Sequence changes in a 66-residue minibinder against a Bet v I/Major latex protein domain

The target was a Bet v I/Major latex protein domain-containing protein from Pentapetalae, possibly represented by a single domain.

Target sequence: MEGKKWEGKVSTRLRRARAKQIWSLFKDFFNLHKWFSGLETSYGIYGSNGELGCIRYCLGGSIPSSDGCAAWSKEKLIAIDEINLSLSYEIVGSNIGFNSYVSTIRVSPADNGDGCMIEWSFVVDPVNGLNVEDLVTKYKLGLESMAKKMEEALNY

Starting binder sequence: DEEKRREIISLIKQLFRIFRMAEFFLKAFKEAIRDGDNETAREVYRAIKRLNRRADKVFEKIEKLL

In silico complex, binder last:
């Protein structure tokens, strides 16, 4: 069935932290809430942390979803590439209206050898009530905030 | 009738999604102001205004169905 997928890609440059340092933080899959301000908490609900097929539960926001409960999502790690420092995850359950959602994080060394670049991309079916520009903006802001927190935690 | 009720419920679901996004942006706005990051603050402010306009459109649709 033909559908108009939403796609977004955002990136940010970190001037100091090395790619593998940042990568290790993203591989700590169950602890996303440490870095992403959109979450109240996150924790593992299936499998071992950072292993292919593990699932994290993400609880976000104080404004309830349409079912009167706090917004939540269950996110499964579906691909991991230790050589290219990338991982992909999908939403396998949620009350936030994101269908057929896949997201990818990639960390790469900076061209001059100092710091790194983080790319964060998503593909999802259109979400009623939102537009893709706002979702891209949320990802951009979230990524910039995460990068700042990560460098601070690494003592940069 | 039932069709109208389902349509209103669908519109309410859209409002919840808009408000959750607005909550995220309001937190980002406060942080940008606190940090003196004027470029980010302006970008987030524009996003909040876009969400506000979208919520108004959803409310208008609900009003017509009541």
């Amino acid at each position: 069935m033909e559908g108009k997928k939403w796609e977004g890609k955002v990136s940010t440059r970190l001037r100091r932290a090395r790619a593998k340092q940042i990568w290790s933080l993203f591989k700590d899959f169950f602890n996303l809430h440490k870095w992403f301000s959109g979450l109240e908490t996150s924790y593992g609900i299936y499998g071992s942390n950072g292993e292919l097929g593990c699932i994290r539960y993400c609880l976000g926001g104080s404004i309830p979803s349409s079912d009167g409960c706090a917004a939540w999502s269950k996110e499964k790690l579906i691909a991991i590439d230790e050589i290219n420092l990338s991982l992909s995850y999908e939403i396998v359950g949620s009350n936030i209206g994101f269908n057929s959602y896949v997201s990818t994080i990639r960390v790469s060394p900076a061209d001059n050898g100092d710091g790194c670049m983080i790319e964060w991309s998503f593909v999802v079916d259109p979400v009623n009530g939102l537009n893709v520009e706002d979702l891209v903006t949320k990802y951009k802001l979230g990524l910039e905030s995460m990068a700042k927190k990560m460098e601070e935690a690494l003592n940069y | 009738d039932e069709e109208k009720r389902r349509e209103i419920i669908s519109l309410i679901k859209q409002l919840f999604r808009i408000f959750r996004m607005a909550e995220f942006f309001l937190k980002a706005f406060k942080e940008a102001i606190r940090d003196g990051d004027n470029e980010t603050a302006r970008e987030v402010y524009r996003a909040i205004k876009r969400l506000n306009r979208r919520a108004d459109k959803v409310f208008e649709k609900i009003e017509k169905l009541l």

All structures were computed models of the binder with its target, and all binding outcomes were predictions drawn from them rather than measurements.

(1) The mutant R20G/F24Y, in the binder's first helix, ranked better than the starting design. Binder Arg20 had lain against target Ile63 and Ile96, whereas glycine only grazed target Pro64. Tyr24 kept the contact with target Lys138 and exchanged Phe36 and Gly38 for Ser62. Binder Phe16 also shifted along the target loop to Asp67 and Gly68. Removing a long, charged side chain from beside two isoleucines may have let the helix settle, although neither change was tested alone. This mutant became the current lead.

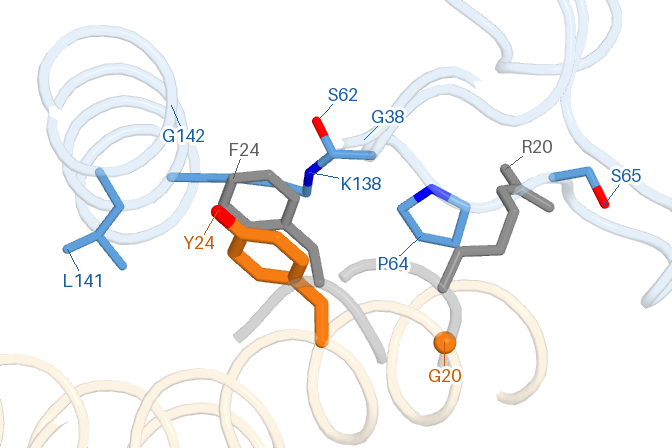
F24Y and R20G near target Ser62, Pro64, Lys138 and Leu141, with old side chains in gray, new ones in orange and target residues in blue. Throughout, dashed lines are the polar contacts of just the one model drawn; the discussion ignores those that don't recur across predictions.

(2) K13E, in the first helix, was expected to leave affinity about the same. Glutamate rested against target Ser66 just as lysine had, suggesting that this contact was indifferent to charge. The current lead was retained.

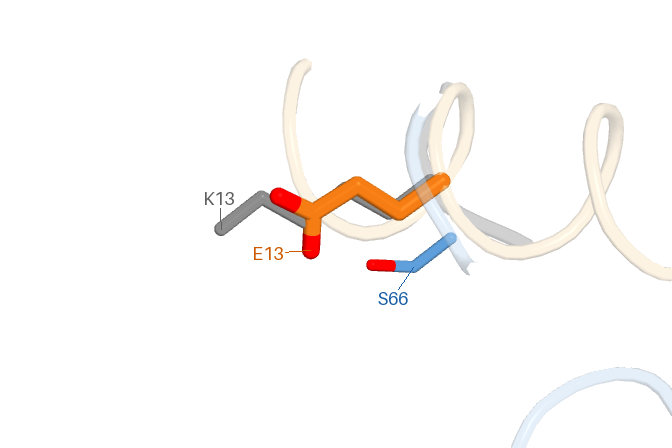
K13E beside target Ser66.

(3) The F16R/Y24D mutant ranked far worse and was discarded. Binder Phe16 had covered target Ser66, Asp67 and Gly68, but arginine only brushed Gly68. Asp24 formed a salt bridge with target Lys138 and lost Ser62. That charge pair, together with new hydrogen bonds from binder Arg17 to the target backbone, apparently could not make up for the loss of two aromatic rings.

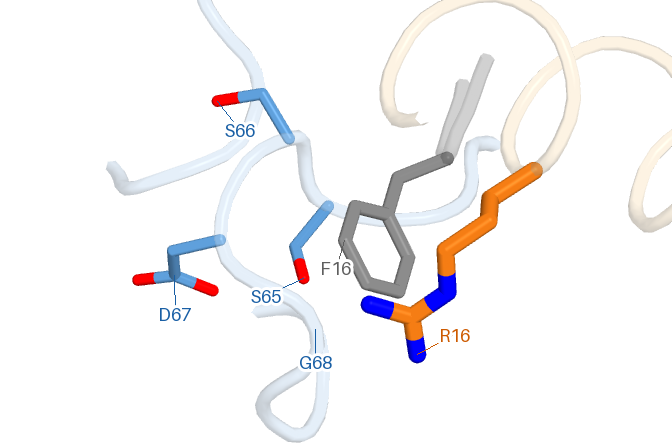
F16R with target Ser65, Ser66, Asp67 and Gly68.

(4) Combining R17F, F25I and L51A was expected to reduce affinity greatly, and the binder could not be placed reliably. In the current lead, which was kept, Arg17 hydrogen-bonded to the backbone of target Asn128, and Phe25 lay on the target helix at Asp134, Thr137, Lys138 and Leu141. Leu51, in the binder's second helix, lightly touched Asp134. Shrinking two hydrophobic side chains may have undermined this surface, but the three effects could not be separated.

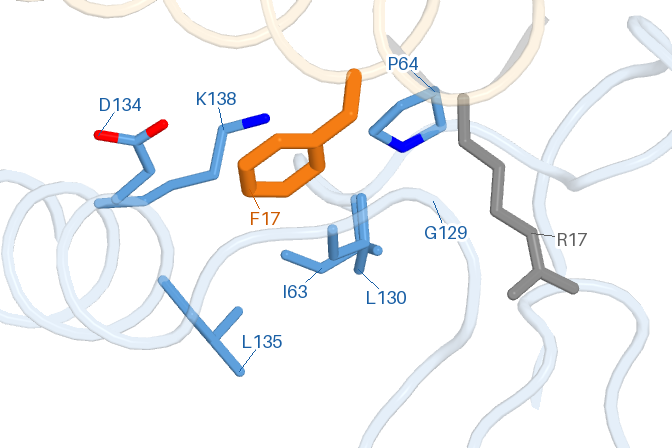
R17F with target Ile63, Pro64, Leu130, Leu135 and Lys138.

(5) F25K with T40S ranked far worse, gave no dependable model of the complex and was rejected. Binder Thr40, in the second helix, had made only marginal contact with target Leu141, and serine was a conservative replacement. The likelier cause was the exchange of the broad Phe25 ring for a flexible, positive side chain next to target Lys138.

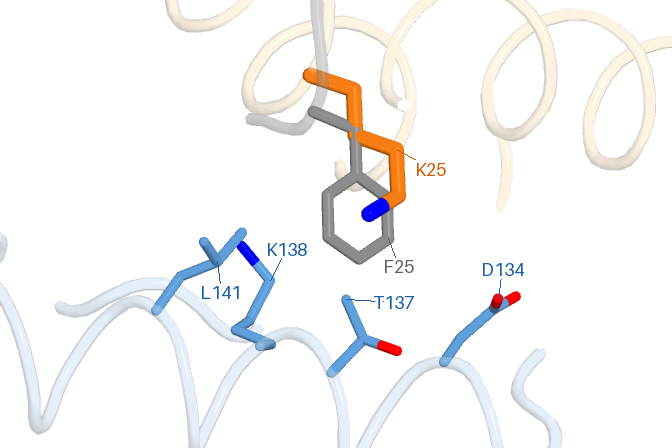
F25K with target Asp134, Thr137, Lys138 and Leu141.

(6) For K13R/I18A/A47G, the ranking was essentially unchanged, and the current lead stood. Binder Arg13 maintained the contact with target Ser66. Ala18 only skimmed target Gly129, against which isoleucine had packed, and Gly47 in the second helix remained at the fringe of target Asp134. The bulk of Ile18 therefore seemed dispensable.

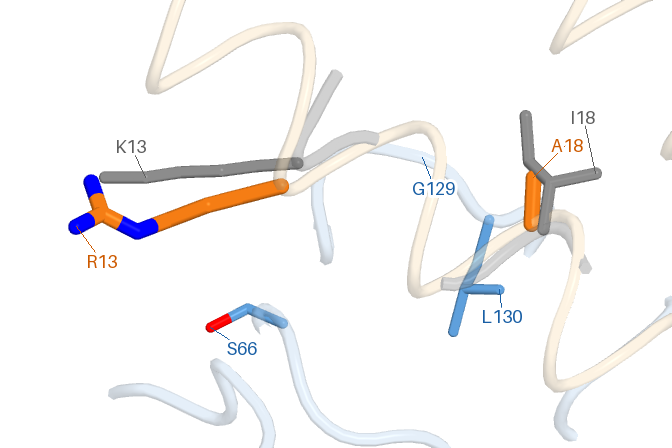
K13R and I18A with target Ser66, Gly129 and Leu130.

(7) The pair F16I and R17L was expected to reduce affinity and was not kept. Binder Ile16 reached target Ser66 but not Asp67 or Gly68. Leu17 gave up the hydrogen bond to the backbone of target Asn128 and made only glancing contacts with the surrounding loops. A short, branched side chain probably covered the loop less well than a flat ring, although either change could have contributed.

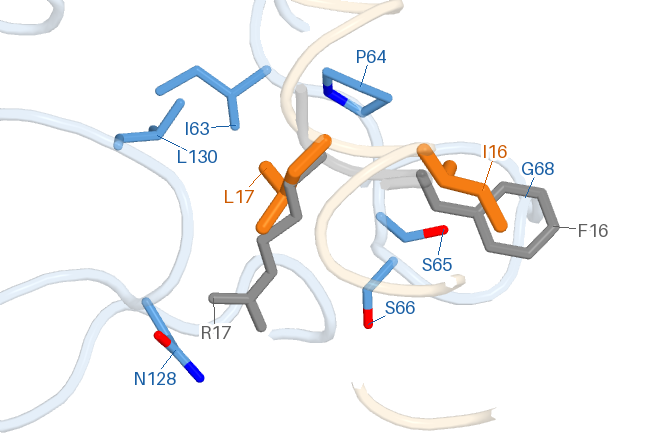
R17L and F16I with target Pro64, Ser66, Gly68, Asn128 and Leu130.

(8) A mutant carrying A28V, A47I and L51Y ranked far worse and was set aside. Binder Val28, like alanine, scarcely reached target Leu141. Ile47 packed against target Asp134 and Thr137, and Tyr51 hydrogen-bonded to Asp134 and the backbone of target Asn131. Binder Phe25, however, lost target Thr137 and Leu141. The added bulk may have propped the binder away from the target helix, at a cost that the new hydrogen bonds did not repay.

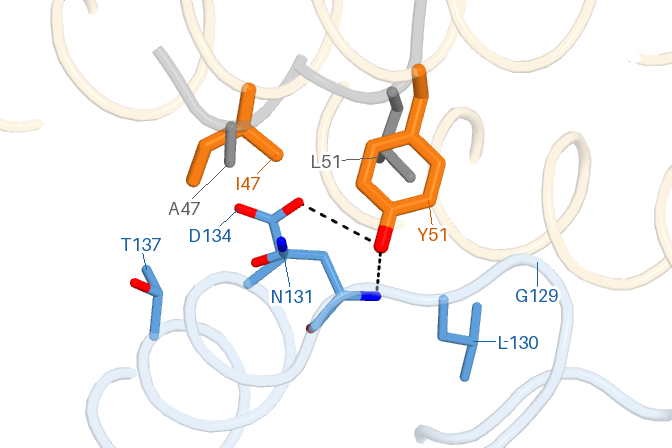
L51Y and A47I with target Asn131, Asp134 and Thr137.

(9) A large reduction in affinity was expected for F25E/V44W/L51Y, and no reliable binding arrangement emerged. Glu25 put a negative charge in place of the ring that had lain against target Asp134 and Leu141. Trp44 and Tyr51 enlarged two second-helix positions that had been just within reach of the target. Lost hydrophobic packing and crowding were both plausible causes. The current lead was retained.

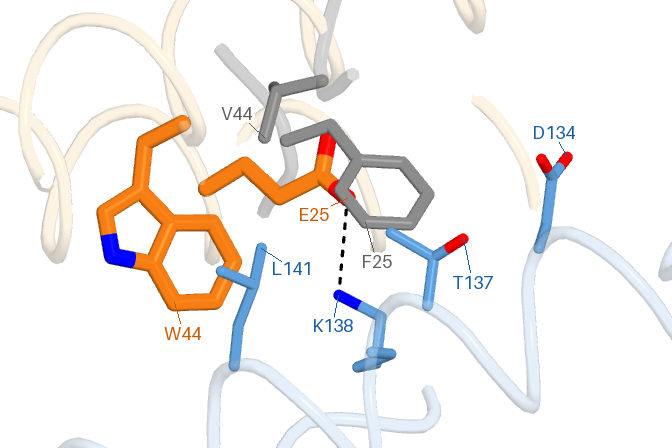
F25E and V44W with target Asp134, Thr137, Lys138 and Leu141.

(10) F16T together with E43D ranked worse and was dropped. Binder Thr16 touched target Ser66 and Asp67 but fell short of Gly68. In the second helix, the shorter Asp43 preserved the salt bridge with target Lys140 while losing Thr137. Both changes trimmed the contact surface, and the result was consistent with a preference for a ring at position 16.

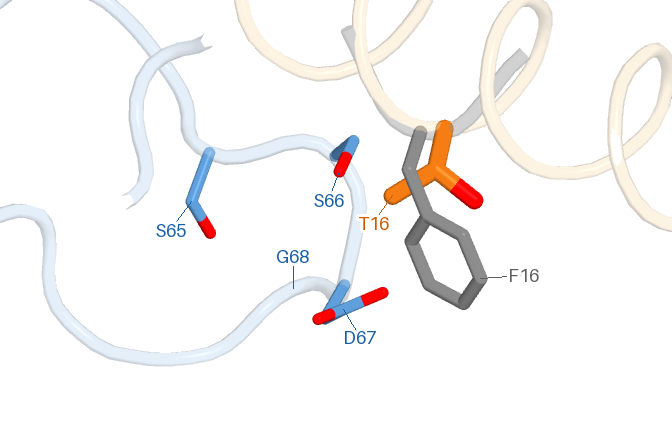
F16T with target Ser65, Ser66, Asp67 and Gly68.

(11) The F16Y/R17I/Y24F mutant ranked level with the current lead and did not replace it. Binder Tyr16 covered the same stretch of target loop as phenylalanine. Ile17 traded the backbone hydrogen bond for packing against target Leu130, and Phe24 stayed on target Lys138 while touching Leu141 instead of Ser62. The two aromatic residues appeared interchangeable at both 16 and 24.

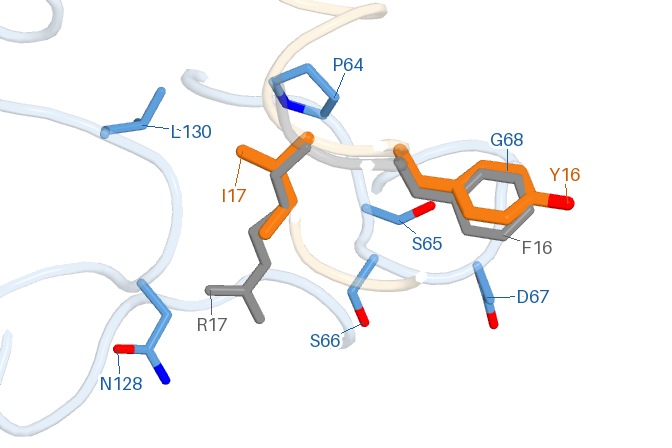
R17I and F16Y with target Ser66, Asp67, Gly68, Asn128 and Leu130.

(12) R50I and L51F, neighbors in the second helix, were together expected to reduce affinity sharply, and the binder's position became uncertain. Binder Arg50 had formed salt bridges with target Glu133 and Asp134. Isoleucine could not pair with these acids, and Phe51 added bulk close to Asp134, so either change may have been responsible. Neither was carried forward.

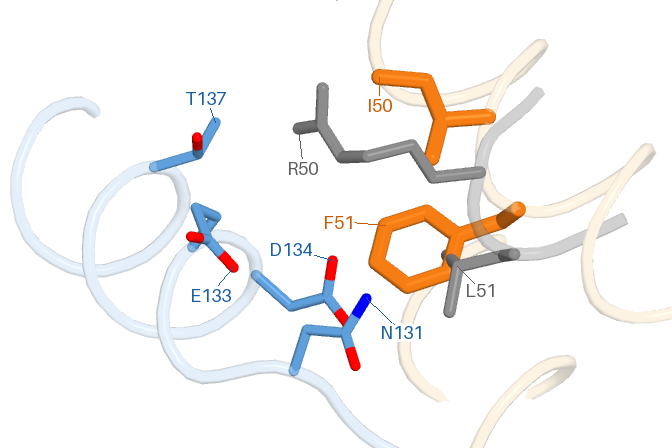
R50I and L51F with target Asn131, Glu133, Asp134 and Thr137.

(13) With R17E and R50K, expected affinity stayed about the same, as did the current lead. Binder Glu17 hydrogen-bonded to the backbone of target Gly97 rather than Asn128 and lay against Val127 and Leu130. Lys50 kept the positive charge but lost both salt bridges, and binder Phe16 slid from target Asp67 and Gly68 toward Ser65. Unless gains and losses canceled, neither the charge at 17 nor the salt bridges at 50 were essential.

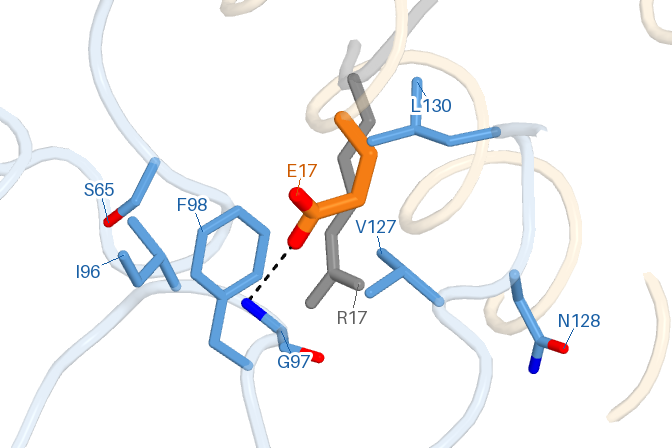
R17E with target Gly97, Val127, Asn128 and Leu130.

(14) On its own, F16S ranked worse and was not adopted. Serine made only faint contact with target Pro64, Ser65 and Ser66, leaving Asp67 and Gly68 uncovered. This single change gave direct evidence that the large side chain mattered, probably because a ring offered a broad face to a loop of small residues.

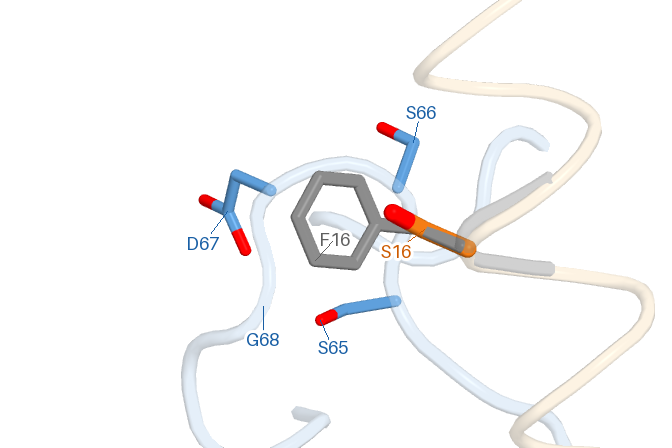
F16S with target Ser65, Ser66, Asp67 and Gly68.

(15) F16Y/R17I was expected to have little effect on affinity, and the current lead remained. Binder Tyr16 again spanned target Ser66 to Gly68, and Ile17 lay against target Ser66 and Leu130. This mutant differed from mutant 11 only in retaining Tyr24, so the hydroxyl there appeared to matter little. By inference, R20G was the likelier source of the gain in mutant 1.

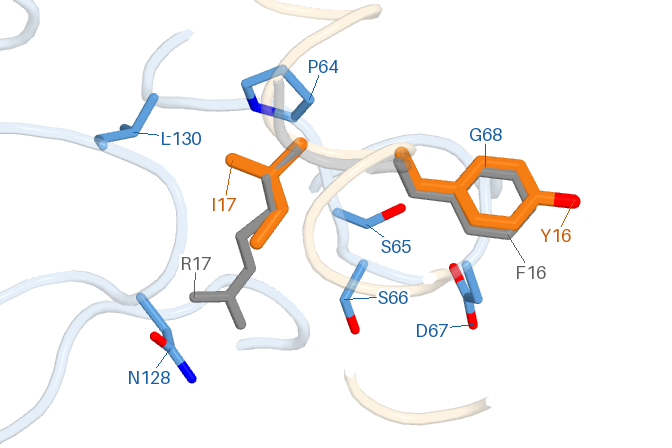
R17I and F16Y with target Pro64, Ser66, Asp67, Gly68 and Leu130.

(16) The combination R17L/A47S/R54T was expected to enhance affinity, and it became the current lead. Binder Leu17 lost the hydrogen bond to target Asn128 but packed between the Pro64 to Ser66 loop and Leu130, more closely than it had beside Ile16 in mutant 7. Ser47 added a hydrogen bond to target Asp134, which alanine had hardly touched. In the second helix, Thr54 gave up the arginine's hydrogen bonds to the backbone of target Gly129 and Leu130 and rested on Gly129. Compact side chains may have allowed a closer fit, but no single change could be credited.

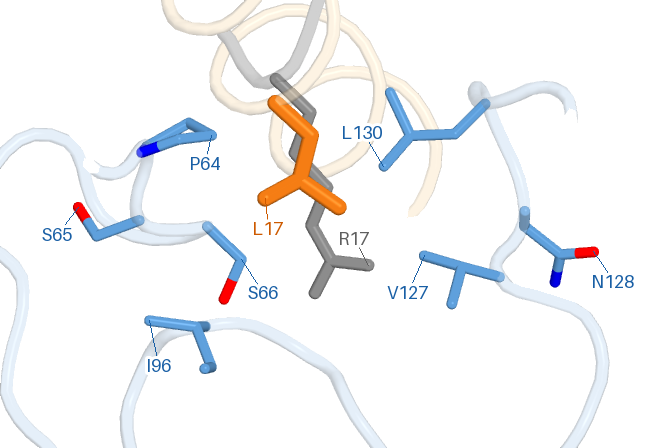
R17L with target Pro64, Ser65, Ser66, Asn128 and Leu130.

(17) The mutant L17Q/F25Y/L51A ranked far worse than the current lead and was rejected. Binder Gln17 hydrogen-bonded to the backbone of target Pro64 and Ile96 but lost target Leu130, as did binder Met21. Tyr25 hydrogen-bonded to the backbone of target Asp134 while losing Thr137 and Leu141, and Ala51 made no consistent contact. The new polar interactions seemed a poor exchange for hydrophobic packing, although the share of each change was unresolved.

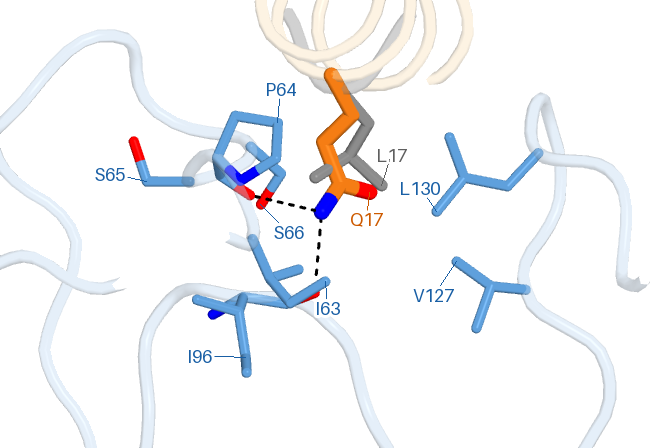
L17Q with target Pro64, Ser66, Ile96 and Leu130.

(18) I18S alone ranked better and was carried forward. Binder Ile18 had simply rested against target Gly129, whereas serine hydrogen-bonded to its backbone. Binder Ser47 and Leu51 also gained packing against target Asp134. A small hydroxyl-bearing residue probably suited the exposed backbone of this glycine. Alanine had brought no gain in mutant 6, albeit with other changes, which pointed to the hydrogen bond rather than size alone.

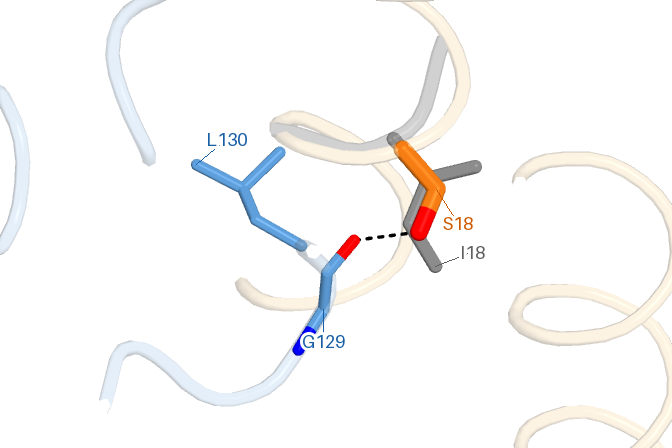
I18S with target Gly129 and Leu130.

Mutant 18 was the best design overall. It carried R17L, I18S, R20G, F24Y, A47S and R54T, ranked far better than the starting design and had a confidently predicted interface.

Final binder sequence: DEEKRREIISLIKQLFLSFGMAEYFLKAFKEAIRDGDNETAREVYRSIKRLNRTADKVFEKIEKLL

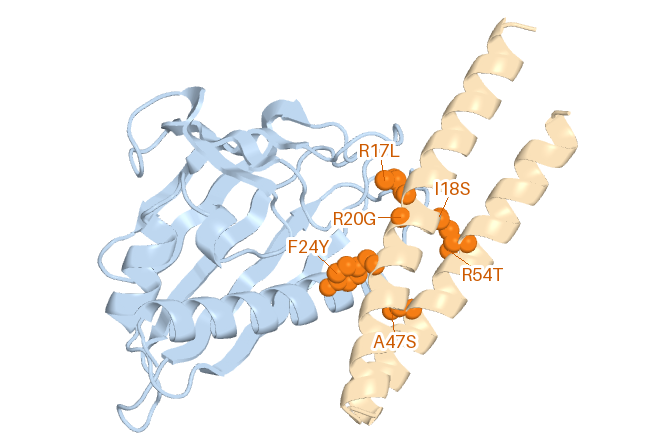
The whole final complex, with the target in pale blue, the binder in pale orange and side chains that differ from the start as orange spheres.

Overall, the predictions favored aromatic rings at three positions in the binder's first helix: phenylalanine or tyrosine at 16, over the target's Ser66 to Gly68 loop; either ring at 24, against target Lys138; and phenylalanine at 25, against the target helix. Met21, which was never varied, lay between them on target Pro64, Leu130 and Lys138. The best design paired these with leucine at 17, a small hydrogen-bonding serine at 18 facing target Gly129, and glycine in place of arginine at 20. Positions 13 and 17 both tolerated charge reversal.

In the second helix, the favored design surrounded target Asp134 with a small polar residue at 47, a positive one at 50 and leucine at 51. Glu43 paired with target Lys140, and Thr54 hydrogen-bonded to target Asn131. The predictions argued against nonaromatic residues at 16, aspartate at 24, added bulk at 44 or 47, isoleucine at 50, and replacement of Phe25 or Leu51, although only position 16 was tested in isolation among these. Added hydrogen bonds and salt bridges generally accompanied a predicted gain only when the aromatic packing was preserved.